The target was a DUF2283 domain-containing protein from Gammaproteobacteria.

Target sequence: MTLTAELLGETSPYIYNLVYDVDVRLLFIECLDDPSDEEPSLRIVFPEVISYAESNQPDALDDELMDDLVSMDWSNENQVTILTCKKEIVLELTGKPFTEQIS

Starting minibinder: SEVAREIAEDRGLVLIKKLKRFGLSEEQRRELYREMARDIGENPDHVAVFRKFKEIAAELVEEEDREYVAYMWELGIKAYRRQVARAQ

A model of the two together, with the target as the first chain:
Amino acid sequence: MTLTAELLGETSPYIYNLVYDVDVRLLFIECLDDPSDEEPSLRIVFPEVISYAESNQPDALDDELMDDLVSMDWSNENQVTILTCKKEIVLELTGKPFTEQIS
Amino acid sequence: SEVAREIAEDRGLVLIKKLKRFGLSEEQRRELYREMARDIGENPDHVAVFRKFKEIAAELVEEEDREYVAYMWELGIKAYRRQVARAQ
């Protein structure tokens, strides 16, 4: 099972919020089931982040659409690469990513 | 291989879920994924399958959305290639 499938499950890949919190050493992604929803249904958590690097997709199109996930994959030992339609994010972390349902 | 097929199925599902934003109903997306998953199981050239379904998806959305659909499809192919290469 891919890390993407494990963390996202059946939830739609629309990004409501993506936050890197340097003080808590954590990145989280909140996802919507429907792009028109006002509340996220899922929170994906990457804990114990020791480094964060972000770059824009080189051929990104119009920025007015809500961002969405392409993939989340282990790219090296303790390194996760997150691709979105707008960005590439590379995390080094010592914690295990997990998903929380939001009610 | 089974790993490559699993990766292709996962990337295909993510791509098809994104079509909800462009007006495809749940029934349309389910049928489209069923067809794509079948082709993934039958054709080891998964990039060719992705590109076939890129064109099918482009025909199902409004003209104004086609550029974004093509863009997100190519990102999905990039993710597939990267992940398969790592699994070797």

Every structure and every effect on binding described here was predicted by computer, not measured.

Round 1 tried K18S, with the starting design as the reference. K18, on binder helix 1, lay against target P13, formed a salt bridge with D68 and hydrogen-bonded to the L69 backbone. The variant's predicted grip was about as tight as before, so the reference stayed. S18 kept only a hydrogen bond from its own backbone to target Y14, which suggests that the lysine side chain added little net benefit despite its contacts.

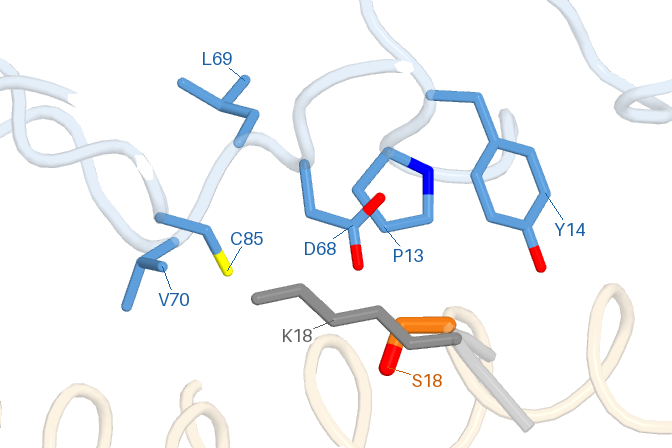
K18S, with the old side chain in gray, the new one in orange, and target P13, Y14, D68, L69, V70 and C85 in blue. The close-ups each come from a single predicted structure, whose polar contacts are dashed; the discussion ignores those that don't recur across predictions.

Round 2 tested K78H on helix 4, where the lysine only grazed target Q57. The computed effect on binding was strongly unfavorable, and the variant could not be placed reliably on the target. So slight a contact does not explain so large a loss.

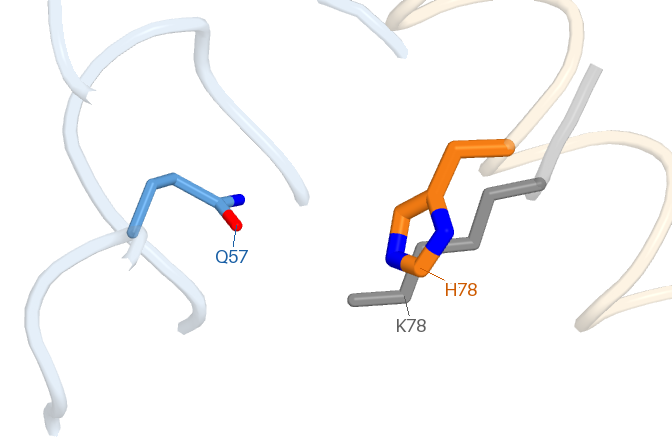
K78H beside target Q57.

Round 3 made M72R, also on helix 4, at a methionine that just brushed target C85. Swapping in arginine gave a stronger predicted binder, which became the reference. R72 packed against target D68 and V70 and formed a salt bridge with D68. Arginine probably suited this spot because its long stem could rest on the valine while its positive tip reached the carboxylate.

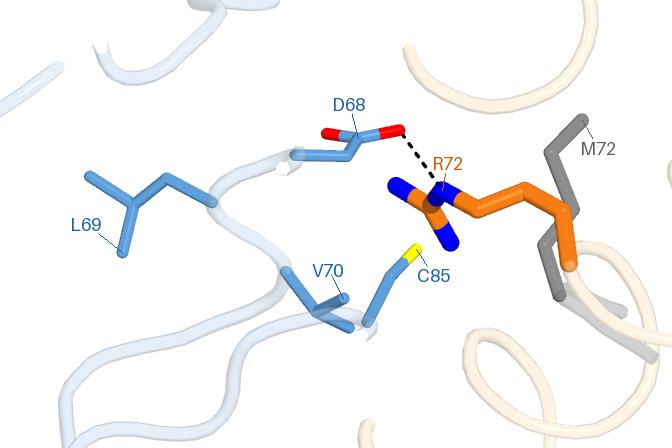
M72R with target D68, L69, V70 and C85.

Round 4 added R82Y to the M72R design, replacing a helix 4 arginine that formed a salt bridge with target E88. Affinity was estimated to be far below that of the reference. No dependable binding arrangement emerged, and a likely contributor was that a neutral aromatic ring could not maintain the charge pair.

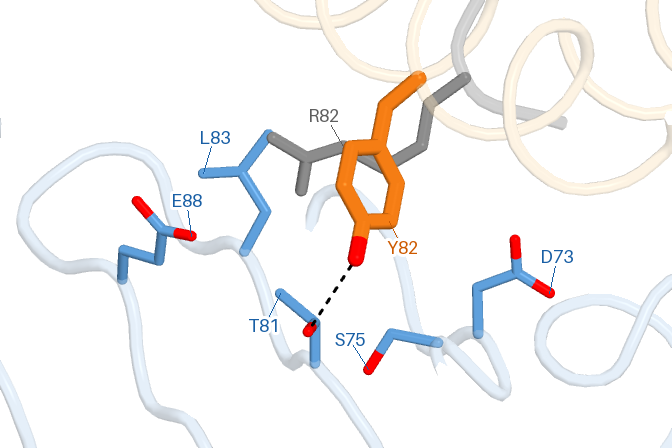
R82Y with target D73, S75, T81, L83 and E88.

Round 5 tried R11P on helix 1, where the arginine hydrogen-bonded to the backbone of target V70. The modelled grip was much looser, and the binder's position became uncertain. Proline cannot donate that bond, and because it also lacks a backbone NH, it may have distorted the helix.

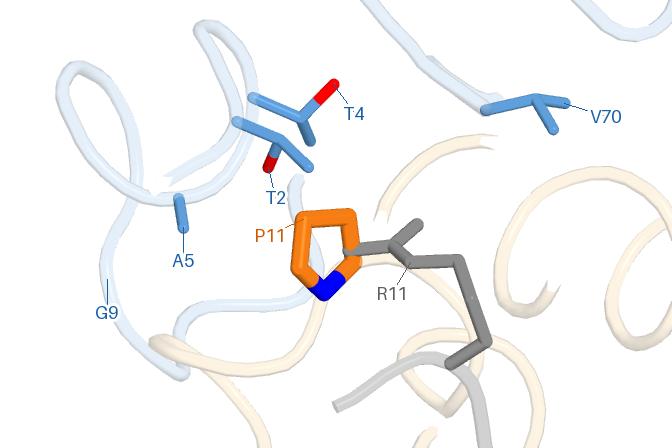
R11P laid onto the reference pose, near target T2, T4, A5, G9 and V70.

Round 6 tested G12A, at a helix 1 glycine with no consistent target contact. The predicted effect was very unfavorable. Alanine made no consistent contact either, so the interface offered no explanation. One possibility is that the extra methyl group crowded the binder's own fold.

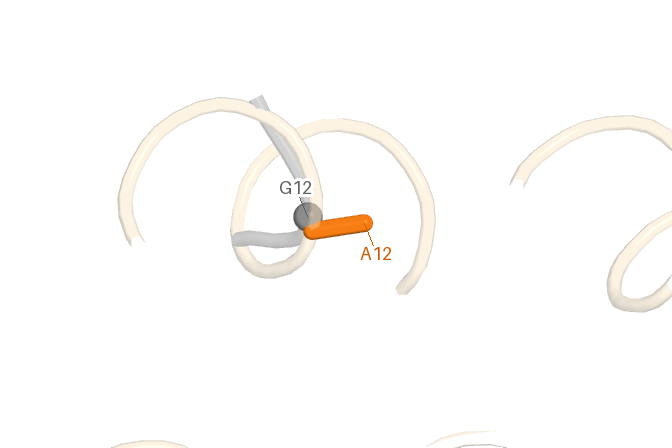
G12A, with no target residue close enough to be drawn.

Round 7 made K20Y on helix 1, where the lysine formed a salt bridge with target D34. With tyrosine swapped in, the design was predicted to bind much more weakly. It had no reliable placement, perhaps because a bulky, uncharged ring was a poor match for the target's acidic D33 and D34 loop.

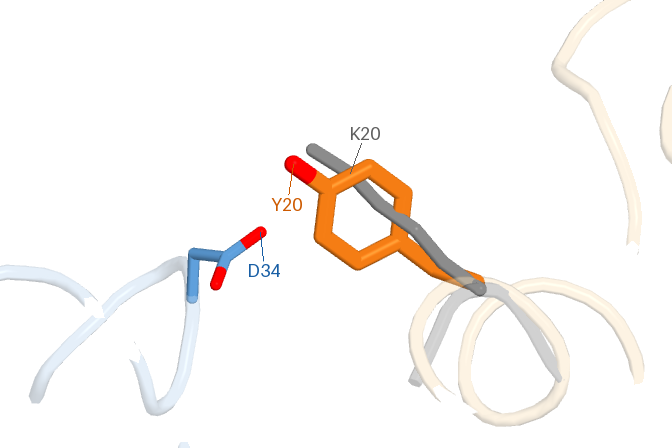
K20Y laid onto the reference pose, beside target D34.

Round 8 tried L75F, at a helix 4 leucine resting on target V70 and C85. Estimated affinity fell far below that of the reference, and no trustworthy complex was obtained. Since phenylalanine is also hydrophobic, the trouble probably lay in its greater size or flat shape.

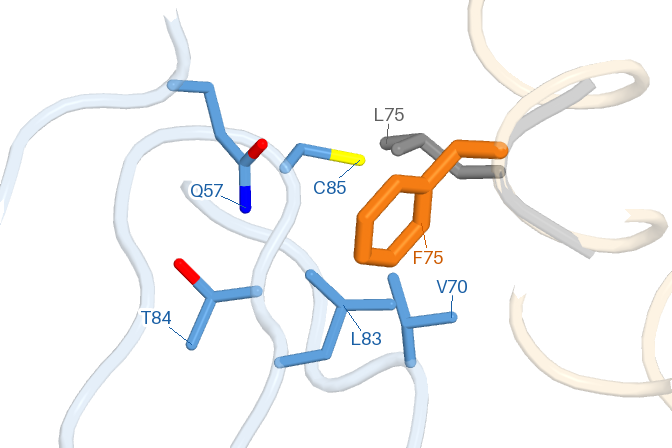
L75F with target Q57, V70, L83, T84 and C85.

Round 9 tested K17H on helix 1. The lysine hydrogen-bonded to the backbone of target E10 and leaned on S12. The variant's computed grip was far looser. H17 only skimmed target D33, and binder R72 lost its packing against target D68. Histidine was probably too short to reach the loop as lysine had, and being mostly neutral, it offered less to the acidic surroundings.

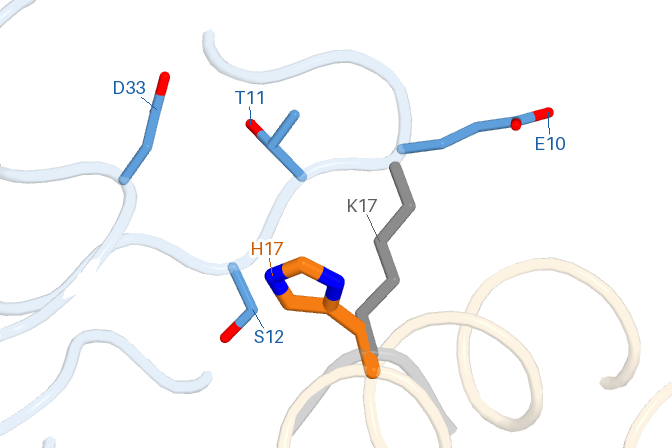
K17H with target E10, T11, S12 and D33.

Round 10 made E67F on helix 4, where the glutamate lay against target L61. The modelled effect on binding was sharply unfavorable, with no clear docking position. A ring beside a leucine looks reasonable on paper, and the old contact alone does not account for this result.

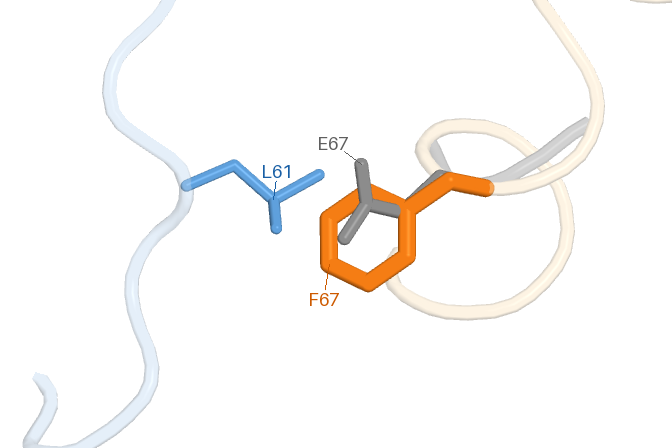
E67F laid onto the reference pose, beside target L61.

Round 11 tried L75E, returning to the leucine that covered target V70 and C85. Putting in glutamate produced a far weaker predicted binder that could not be positioned with confidence. Burying a carboxylate on a nonpolar patch was probably costly. Together with L75F, this suggested that the site needed both hydrophobicity and a particular shape.

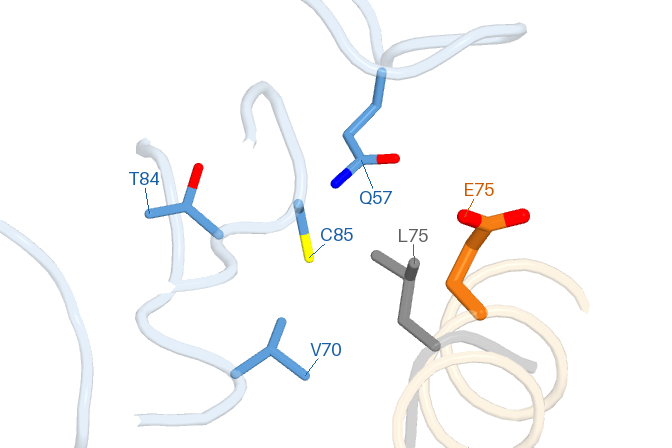
L75E with target Q57, V70, T84 and C85.

Round 12 tested R21V on helix 1, where the arginine nestled against target Y14, P35 and L65. Affinity was estimated to be much lower than that of the reference, and the binding geometry was unresolved. Valine was plausibly too short to span those residues, and its branching near the backbone also suits helices poorly.

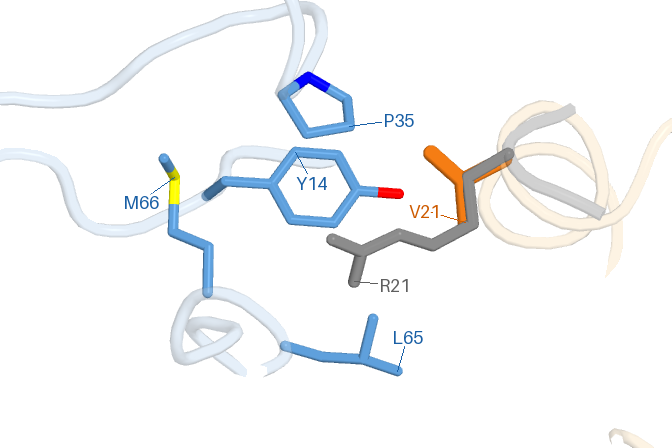
R21V laid onto the reference pose, with target Y14, P35, L65 and M66.

Round 13 made R21F, placing a larger hydrophobic group at that same site by target Y14, P35 and L65. The predicted grip was far looser, again without a reliable complex. Bulk alone therefore seemed insufficient. Both substitutions removed arginine's reach, flexibility and positive charge, any of which could have mattered.

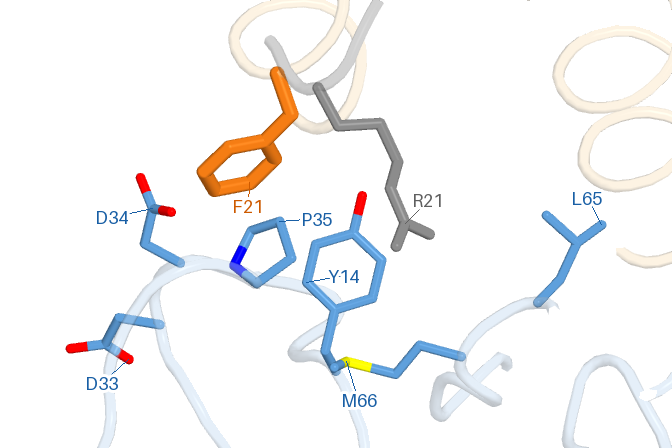
R21F with target Y14, D33, D34, P35, L65 and M66.

Round 14 tried R72K, at the arginine that touched target V70 and paired with D68. The computed effect was strongly unfavorable. K72 kept the salt bridge but packed against target C85 instead of D68 and V70. Among other shifts, binder K78 lost a salt bridge that it made with target E88 in the reference. Charge alone was apparently not enough, and arginine's broad, flat tip may have supplied packing that lysine could not.

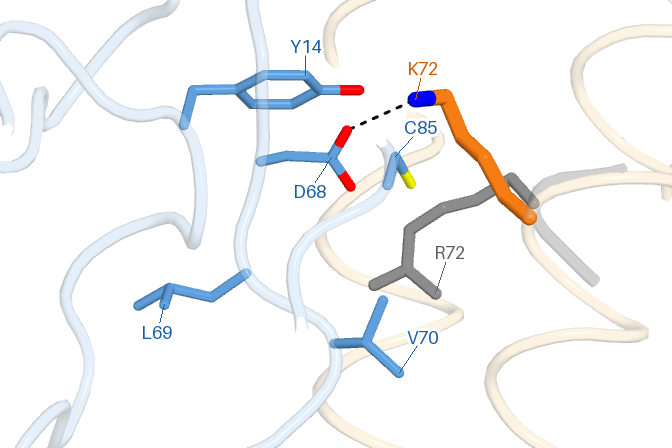
R72K with target Y14, D68, L69, V70 and C85.

Round 15 tested K18S again, now with R72 present. Here K18 hydrogen-bonded to target S12 and the P13 backbone, lay against Y14 and formed a salt bridge with D68. Swapping in serine gave a stronger predicted binder, and M72R+K18S became the reference.

S18 made only a backbone hydrogen bond to target Y14. Binder D10 gained hydrogen bonds and packing with target T2, while binder K20 and K78 lost their salt bridges to target D34 and E88, respectively. The same substitution had been neutral in round 1, so its benefit depended on M72R. Possibly K18 and R72 had competed for target D68, and removing the lysine let the helices settle better.

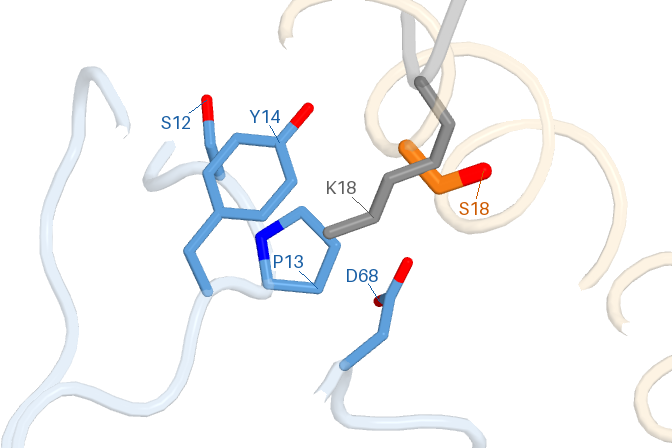
K18S with target S12, P13, Y14 and D68.

Round 16 made R72D. In the new reference, R72 touched target V70 and C85, paired with D68 and hydrogen-bonded to the L69 backbone. The variant's estimated affinity was far lower than that of the reference. D72 still touched target C85 but put a negative charge close to D68, and binder Y68 lost its hydrogen bond to that same target aspartate. Repulsion probably compounded the loss of arginine's reach and shape.

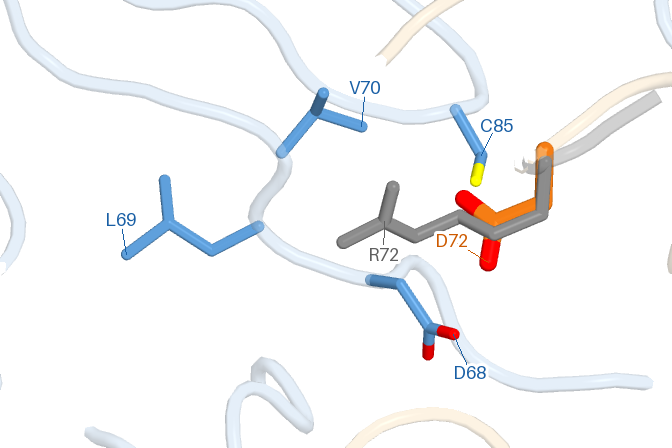
R72D with target D68, L69, V70 and C85.

Round 17 tried I7S on helix 1, where the isoleucine scarcely reached target T2. The modelled grip was essentially unchanged, and the substitution was not kept. Serine made the same glancing contact, and although some contacts shifted elsewhere, this side chain seemed to contribute little.

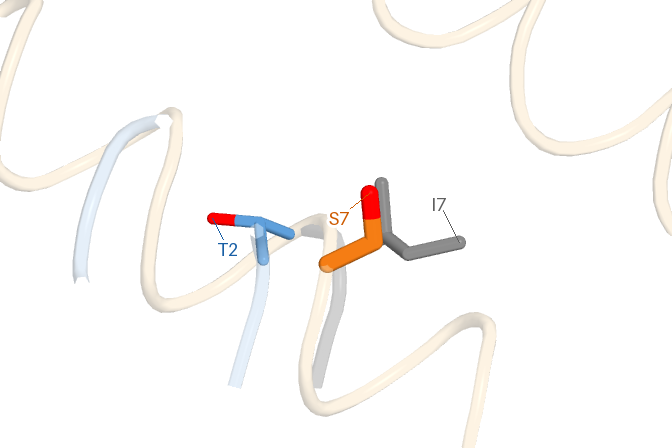
I7S beside target T2.

Round 18 tested R86K near the end of helix 4, where the arginine rested on target S75. The predicted effect was neutral, so the reference stayed. Lysine rested on S75 too, suggesting that either long, basic side chain could serve there.

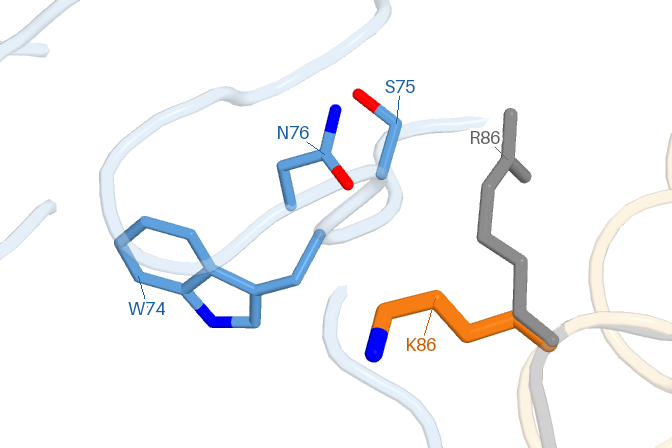
R86K with target W74, S75 and N76.

The best design overall was M72R+K18S, which was predicted to bind far better than the start and had a confidently modelled interface.

Final sequence: SEVAREIAEDRGLVLIKSLKRFGLSEEQRRELYREMARDIGENPDHVAVFRKFKEIAAELVEEEDREYVAYRWELGIKAYRRQVARAQ

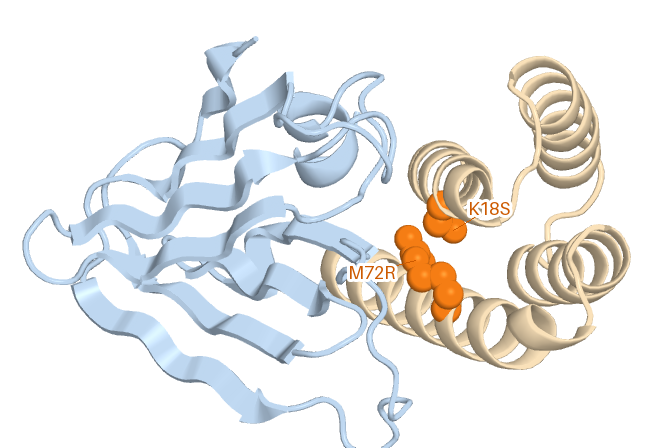
The whole final complex, with the target in pale blue, the binder in pale orange, and the substituted side chains S18 and R72 as orange spheres.

For this target, the predictions favored an interface carried by binder helices 1 and 4. On helix 4, the clearest preference was for arginine at position 72, which paired with target D68, bonded to the L69 backbone and covered V70 and C85. Methionine, lysine and aspartate all did less well. Position 75 favored leucine on the same nonpolar patch, and R82 supplied a positive partner for target E88. Binder E67, Y68 and Y71 gathered around target L61, although the two tyrosines were never varied.

On helix 1, the predictions favored long, basic side chains at positions 17, 20 and 21, facing the target loops around Y14, D33 and M66. Target Y14 also hydrogen-bonded to the binder backbone along this stretch. Binder D10 and R11 made polar contacts near the target's N-terminus, with R11 also reaching target D73. Once R72 was in place, a small serine was preferred over lysine at position 18. Positions 7 and 86 tolerated the one substitution tried at each.

The predictions argued against acidic residues at binder positions 72 and 75, aromatic replacements at 20, 21, 67, 75 and 82, histidine at 17, valine at 21 and proline at 11. They also favored keeping G12 and K78, so having little contact with the target did not make a position safe to change.